Designing a minibinder for a Gardnerella Clp protease N-terminal domain

A phenylalanine in a loop near the start of the chain was the only aromatic residue at the site on this target, a Clp protease N-terminal domain-containing protein from Gardnerella. The rest of the site was a mixture of aliphatic, polar and charged residues in helices and loops.

Target sequence: MEQKFTTLAQDALSDAVQSAAAAGNAQVDTLHLADALLRQEQGVVRALIAQAGADAQQIGSEIRNALVALPSSTGSTTTKPDASRQLLSALSQAEKEMRAMGDEYVSTEHMLIGIVASAPNAVADIFKKHNVSADALRKAVPTVRGGAKVTSPDAEGNYKALEKYSVDMTARAREGKLDPVIGRDQEI

Starting binder sequence: SSEEERERRRRRNLRLLRALFRKLFEANKKDKNKGGSNGSKKGRREALKKLLKALLKMSKEAEEEQD

The predicted pose of the binder on its target:
């Protein structure tokens, strides 16, 4: 069975890999993935943390501090890290979260919840310090998604763009034109 | 012998992961150098799909070993 990931989920993992390699870390860890998720301006992760009652900026700072504390074996930027056991566990849990929500793609919210729910790991410890449980994050998902389901590779972009796109379609319908030349970027 | 088989699987999985991480790193480097063209974006996404598939499979294998 082939598991699908949203574009933003794929980008977060790619960014995590690049970060670990650039820092000379031996493994891509949940710290690298969580940092990548928190840095995504178009992602849902910061909003999810805020909805769960915590300060996403403070959590992000603590994750970055923990990243700096990781062993670095070289000054080279060409290090090719492996996956940590904690990262593997978090990704397996993210799939379980996706299925539990009735979604079809593993998205950035599933990845964050998967990290926190698959304790012990350094990211889960930080969230526990801030009194954010995996359940609190799960409860926050419907509010952030507005009832949407993850059924396409670009679902997270659609959480925010649905309102904007609806306004644009109304204006075009008033003019009597619908045109398939709409752009393909994820900011809509 | 079952411990030896688990060790061989873990070493094989580690070598596969390193190869997939290398391919993703090279694909990201090409994508950055070409300014995100369609060809370089497709190469990055293909490498990511392979890596994610392998990571998820290895995670499921680890769960089965503990159960």
């Amino acid at each position: 069975m082939e598991q699908k990931f949203t574009t933003l989920a794929q980008d977060a993992l790619s960014d995590a890999v690049q970060s670990a390699a650039a820092a000379g870390n031996a493994q891509v860890d949940t710290l690298h993935l969580a940092d990548a998720l928190l840095r995504q301006e178009q992602g849902v992760v910061r909003a999810l943390i805020a909805q769960a009652g915590a300060d996403a900026q403070q959590i992000g700072s603590e994750i970055r501090n923990a990243l700096v504390a990781l062993p670095s074996s070289t000054g080279s930027t060409t290090t090719k890290p492996d996956a940590s056991r904690q990262l593997l566990s978090a990704l397996s849990q993210a799939e379980k979260e996706m299925r539990a929500m009735g979604d079809e793609y593993v998205s950035t919210e599933h990845m964050l919840i998967g990290i926190v729910a698959s304790a012990p790991n350094a990211v889960a410890d930080i969230f526990k310090k801030h009194n954010v449980s995996a359940d609190a994050l799960r409860k926050a998902v419907p509010t952030v998604r507005g009832g949407a389901k993850v059924t396409s590779p670009d679902a997270e972009g659609n959480y925010k763009a649905l309102e904007k796109y609806s306004v644009d379609m109304t204006a075009r319908a008033r003019e009597g034109k619908l045109d398939p030349v709409i752009g393909r970027d994820q900011e809509i | 012998s079952s411990e030896e088989e688990r060790e061989r699987r873990r070493r094989r999985n580690l070598r596969l992961l390193r190869a997939l991480f290398r391919k993703l790193f090279e694909a990201n480097k090409k994508d950055k150098n070409k300014g995100g063209s369609n060809g370089s974006k497709k190469g990055r996404r293909e490498a990511l799909k392979k890596l994610l598939k392998a990571l998820l499979k290895m995670s499921k294998e680890a769960e089965e070993e503990q159960d």

No binding was measured here; every structure and outcome was a prediction. The binder had 67 residues, with two helices joined by a loop, and at first it could not be placed on the target with confidence. A script chose the substitutions, all in the binder. Each candidate was built from, and compared with, the best design up to that point, called the template.

Candidate 1. The status of Phe21 to His with Lys60 to Asn was a predicted affinity below the template's. Position 21 lay in the binder's first helix and position 60 in its second. Histidine kept a ring but made it smaller and more polar, while asparagine removed a positive charge. Neither design had a reliable placement, so contacts could not explain the decline. The starting design remained the template.

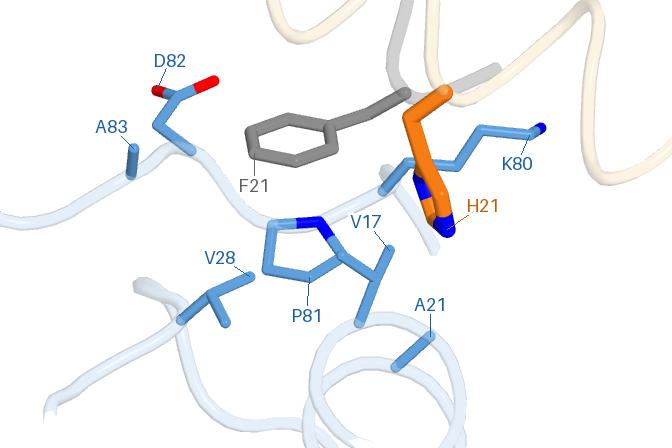
Phe21 to His near target Val17, Val28 and Pro81, with the old side chain gray, the new one orange and target residues blue. In every panel, a dashed line is a polar contact in that particular model; the text counts only contacts that most of the models share.

Candidate 2. As a result of Gly36 to Ala and Leu56 to Ile, predicted affinity was lost. Alanine restricted the backbone of the connecting loop, and isoleucine moved a side-chain branch closer to the backbone of the second helix. The position on the target was still uncertain, leaving no basis for blaming either change, and both were dropped.

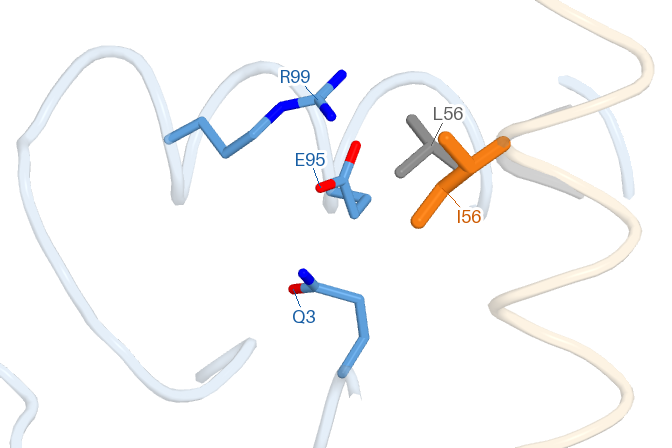
Leu56 to Ile near target Gln3, Glu95 and Arg99, with the old binder laid onto the new pose.

Candidate 3. In summary, Arg45 to Lys with Leu56 to Val was a predicted setback. Both lay in the second helix. Lysine kept the charge but offered fewer hydrogen-bond donors, and valine shortened a hydrophobic side chain. Once more there were no trustworthy contacts to interpret, and the template stood.

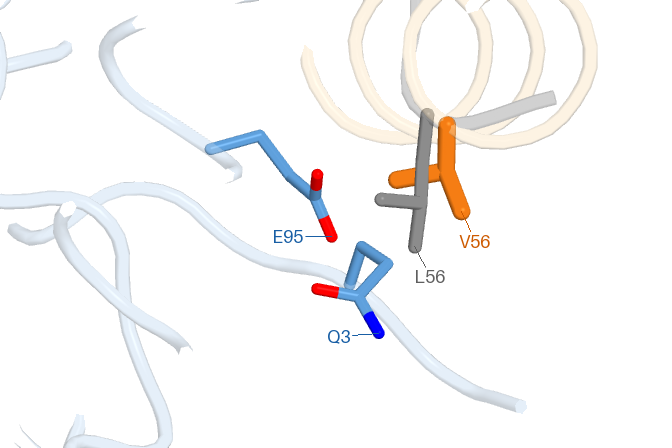
Leu56 to Val near target Gln3 and Glu95, with the old binder superimposed on the new pose.

Candidate 4. Leu52 to Ala together with Leu55 to Ala weakened the computed affinity. Alanine suits a helix, but these substitutions removed much of the hydrophobic surface from neighboring turns of the second helix. That could have harmed either the fold or the interface; without a settled binding arrangement, the cause stayed open. Both leucines were kept.

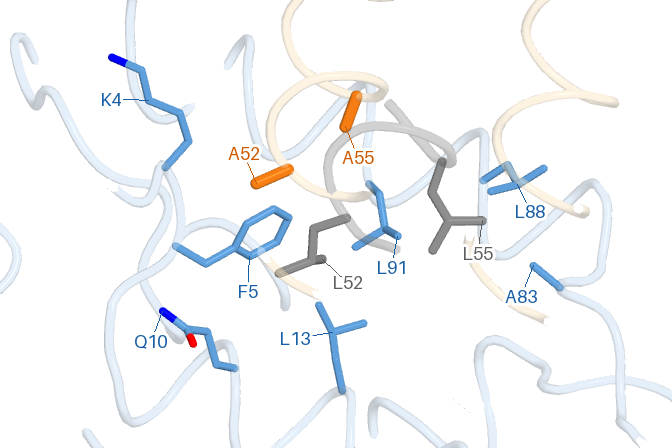
Leu52 to Ala and Leu55 to Ala near target Phe5, Leu13, Leu88 and Leu91.

Candidate 5. Leu24 to Val with Ala62 to Ile gave a better binder in the prediction. The complex now had a credible arrangement. Val24, in the first helix, made no consistent contact with the target, whereas Ile62, late in the second, rested against target Arg85. An arginine has a hydrocarbon stem that a large aliphatic side chain can cover, which may have helped. An indirect effect of Val24 could not be excluded, however. This candidate became the template.

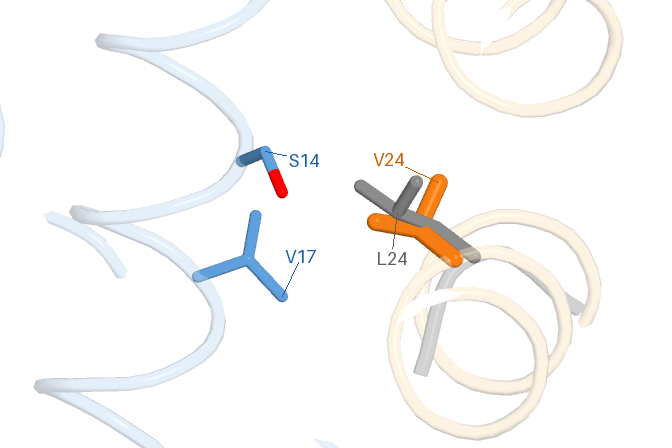
Leu24 to Val with target Ser14 and Val17.

Candidate 6. If I had to sum up the predicted binding after Phe21 to Ile and Glu63 to Asn in a word, it would be worse. In the template, Phe21 lay across target Val17, Val28, Pro81, Asp82 and Ala83, a largely nonpolar patch formed mostly by loops. Binder Glu63, near the end of the second helix, made a hydrogen bond to target Ser92 and a salt bridge to target Lys96. After the substitutions, the binder could no longer be placed reliably. Isoleucine lacks the broad face of a ring and asparagine lacks a charge, so either could have been responsible. Neither was kept.

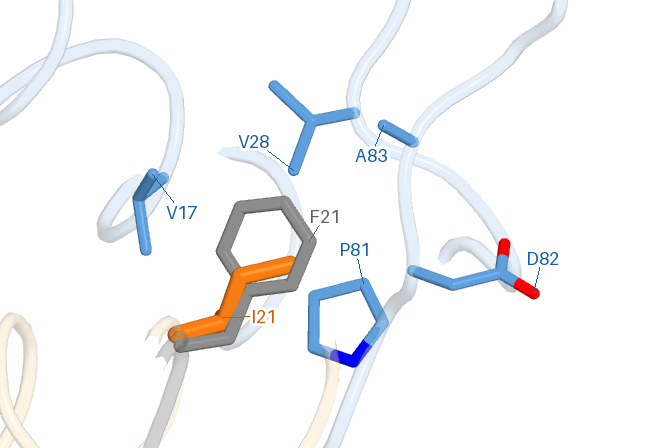
Phe21 to Ile with target Val17, Val28, Pro81, Asp82 and Ala83.

Candidate 7. With Leu55 to Met and Ser59 to Gly, predicted affinity stood far above the template's. Leu55 had sat against target Leu13, Leu88 and Leu91, the hydrophobic center of the site. The longer, more flexible methionine kept these partners and also reached target Leu87. One turn along, Ser59 had pressed on target Leu88, while glycine only grazed target Leu88, Ser89 and Ser92. Binder Met58 and Ile62 now both met that same leucine. Removing the serine side chain plausibly let the helix settle closer as methionine filled the cluster, though the two effects were not separated. Both substitutions entered the template.

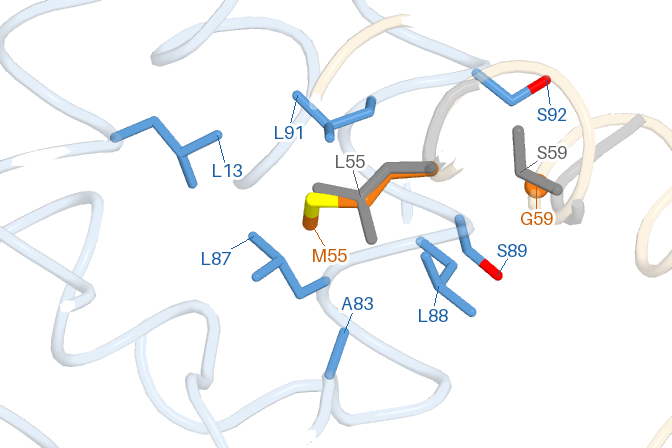
Leu55 to Met and Ser59 to Gly with target Leu13, Leu87, Leu88, Leu91 and Ser92.

Candidate 8. As a result of Leu48 to Phe and Leu56 to Gln, a great deal of predicted affinity was lost. Leu48, in the second helix, had fitted against target Gln10 and Ser14; the larger ring met target Leu13, Ser14 and Val17 instead. Nearby, binder Asn28 and Arg44 lost their hydrogen bonds to target Ser14, and Arg44 lost its salt bridge to target Asp11. The ring may have crowded this polar network. Gln56 kept the leucine's contacts with target Gln3 and Glu95, added Phe5, and hydrogen-bonded to the backbone of target Leu91. Even so, it put a polar amide beside nonpolar residues, which may also have carried a cost. The template was unchanged.

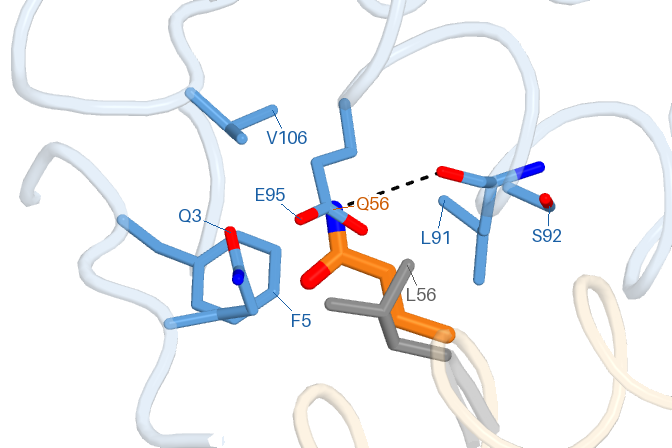
Leu56 to Gln with target Gln3, Phe5, Leu91 and Glu95.

Candidate 9. The summary for Met55 to Val with Lys60 to Arg was a large predicted setback. Valine still touched target Leu88 and Leu91 but fell short of Leu13 and Leu87. Arg60 behaved like the lysine, pairing with target Glu95 while lying near the similarly charged target Arg99. Elsewhere, binder Met58 left target Leu88, binder Lys53 left target Glu2, and binder Arg45 lost a hydrogen bond to target Gln10. New contacts from binder Leu17, Phe25 and Leu56 did not compensate. Since the partners of position 60 were unchanged, an underfilled leucine cluster was the likelier explanation. Both substitutions were discarded.

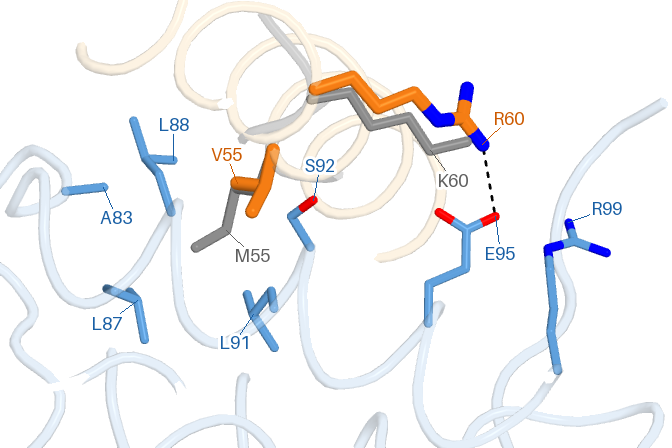
Met55 to Val and Lys60 to Arg with target Leu87, Leu88, Leu91, Glu95 and Arg99.

Candidate 10. Leu17 to Ala with Phe21 to Tyr sharply weakened the modelled affinity. Binder Leu17, in the first helix, had covered target Asp82 and Ala83, whereas alanine made no lasting contact. Tyr21 held on to target Val17 and Pro81 but lost Val28, Asp82 and Ala83. Its hydroxyl may have been hard to accommodate in that patch, and the shortened neighbor probably loosened the hold on the loop further. Binder Leu52 gained target Leu91, but the pair was not carried forward.

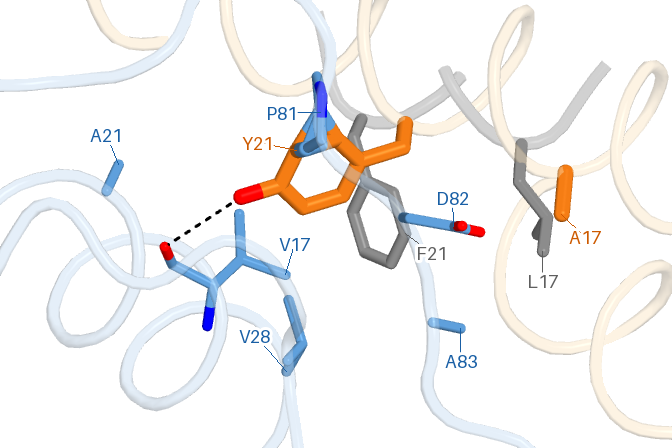
Phe21 to Tyr and Leu17 to Ala with target Val17, Val28, Pro81, Asp82 and Ala83.

Candidate 11. Leu51 to Gln with Ile62 to Phe made a much worse binder by prediction. In the template's second helix, Leu51 touched target Leu13, and Ile62 touched target Arg85 and Leu88. The candidate had no dependable placement, so its contacts were unknown. A polar group at the hydrophobic center or an oversized ring at its edge could each have caused the loss. The template stayed.

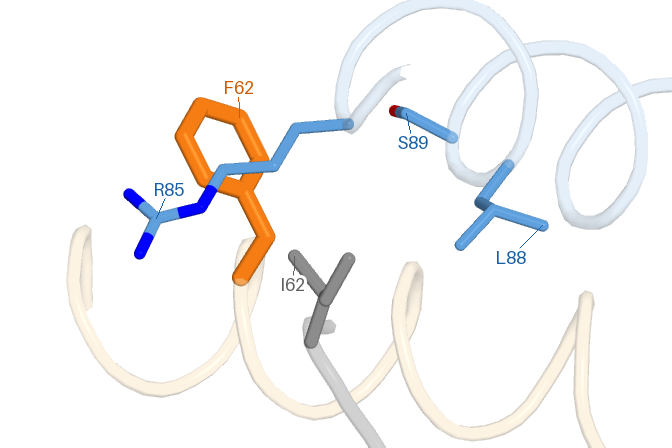
Ile62 to Phe with target Arg85, Leu88 and Ser89.

Candidate 12. In a word, predicted binding after Leu56 to Ile and Lys60 to Tyr was better. Ile56 kept target Glu95 and exchanged Gln3 for Phe5 and Leu91, which suited its nonpolar character. Tyr60 gave up the salt bridge to target Glu95 but hydrogen-bonded to it instead, and lay along target Ser92, Glu95 and Lys96. It also removed the positive charge near target Arg99. Binder Phe25 gained target Val17 and Pro81, and binder Leu52 gained target Leu91, while binder Asn28 left target Gln18 and binder Glu63 lost its bond to target Ser92. Ile56 had also appeared in the poorer candidate 2, with another partner and template, so it could not be called helpful by itself. The pair became part of the template.

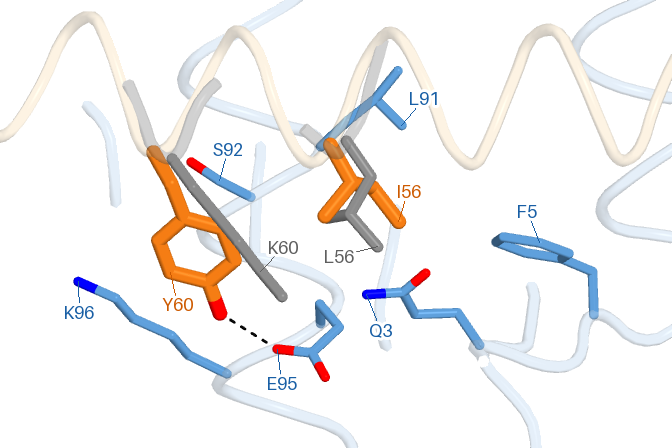
Leu56 to Ile and Lys60 to Tyr with target Phe5, Leu91, Ser92, Glu95 and Lys96.

Candidate 13. Under Arg45 to Phe and Lys49 to Ile, predicted affinity was diminished relative to the template. Arg45 had leaned on target Thr7, hydrogen-bonded to its backbone and formed a salt bridge with target Asp11. Phenylalanine could make neither polar interaction and merely brushed target Gln10 and Asp11. One turn away, Ile49 kept the lysine's contact with target Gln10 and added Phe5. Several smaller contacts shifted elsewhere, but the loss of the arginine's polar bonds seemed the most direct cause. Neither substitution was adopted.

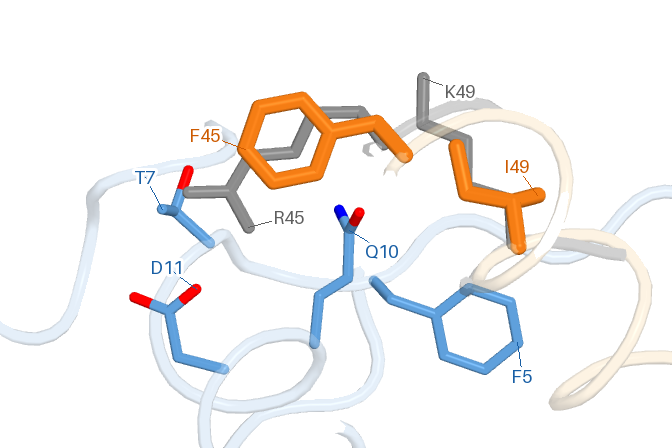
Arg45 to Phe and Lys49 to Ile with target Phe5, Thr7, Gln10 and Asp11.

Candidate 14. As a result of Leu14 to Glu and Lys49 to Arg, predicted affinity was neither clearly gained nor lost. Binder Leu14, in the first helix, had touched target Asp82, and glutamate placed a negative charge near that acid. Arg49 lay against target Phe5 in place of Gln10. The expected repulsion may have been softened by water at the edge of the interface, or offset by the arginine. The template was retained.

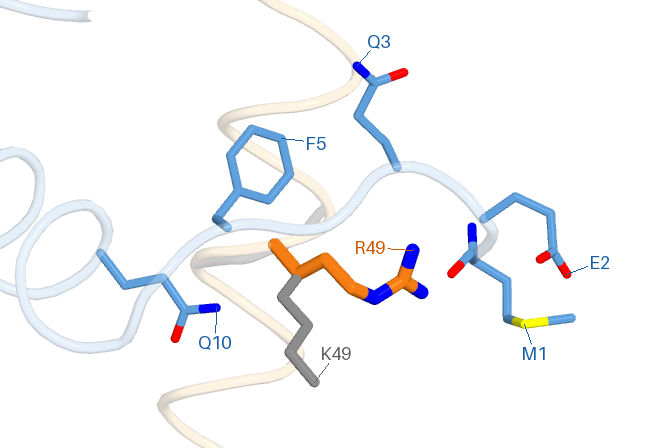
Lys49 to Arg with target Gln3, Phe5 and Gln10.

Candidate 15. Phe25 to Ile with Lys49 to Arg amounted to a roughly neutral change in predicted binding. Phe25, in the first helix, had spanned target Val17, Ala21, Lys80 and Pro81, of which isoleucine kept only Val17. Arg49 again moved from target Gln10 to Phe5, and binder Asn28 regained target Gln18. The ring at position 25 thus appeared less important than its reach suggested, although compensation by Arg49 remained possible. The template did not change.

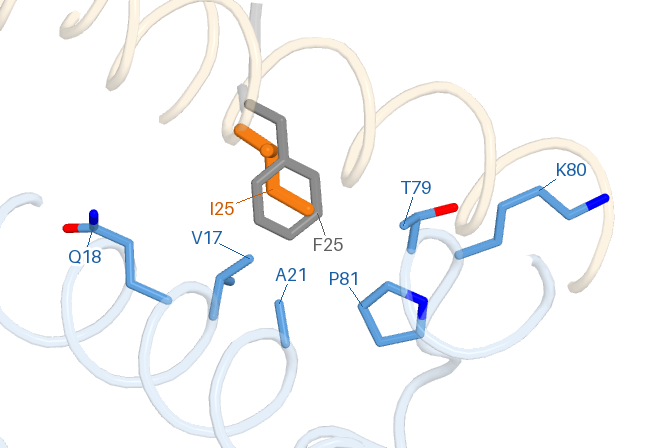
Phe25 to Ile with target Val17, Ala21, Lys80 and Pro81.

The best design overall was candidate 12, which had a confidently modelled interface and was predicted to bind far better than the start. It carried Leu24 to Val, Leu55 to Met, Leu56 to Ile, Ser59 to Gly, Lys60 to Tyr and Ala62 to Ile.

Final binder sequence: SSEEERERRRRRNLRLLRALFRKVFEANKKDKNKGGSNGSKKGRREALKKLLKAMIKMGYEIEEEQD

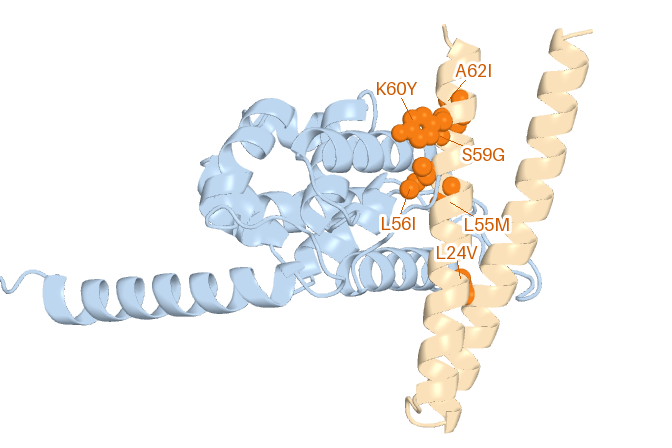
The final complex, with the target pale blue, the binder pale orange and side chains that differ from the start as orange spheres.

Because substitutions came in pairs, preferences at single positions remained inferences. The predictions favored a hydrophobic helix face over target Phe5, Leu13, Leu87, Leu88 and Leu91. On the binder, that meant a long, flexible methionine at 55, a minimal glycine at 59, and nonpolar side chains at 51, 52, 56, 58 and 62. On the first helix, they favored leucine at 17 and phenylalanine at 21 against the target loop from Pro81 to Ala83.

Around this core, the predictions favored arginines at binder positions 44 and 45 for target Asp11, and Asn28 for target Ser14. At the other end, they favored a neutral, hydrogen-bonding ring at binder position 60 for target Glu95, with binder Glu63 and Glu65 facing target Lys96 and Arg85. Binder positions 14, 25 and 49 appeared more tolerant. The changes to avoid, each seen in a pair predicted to bind worse, were shortening 17, 52 or 55, replacing Phe21, putting glutamine at 51 or 56, removing the charge at 63, and introducing a bulky ring at 45, 48 or 62.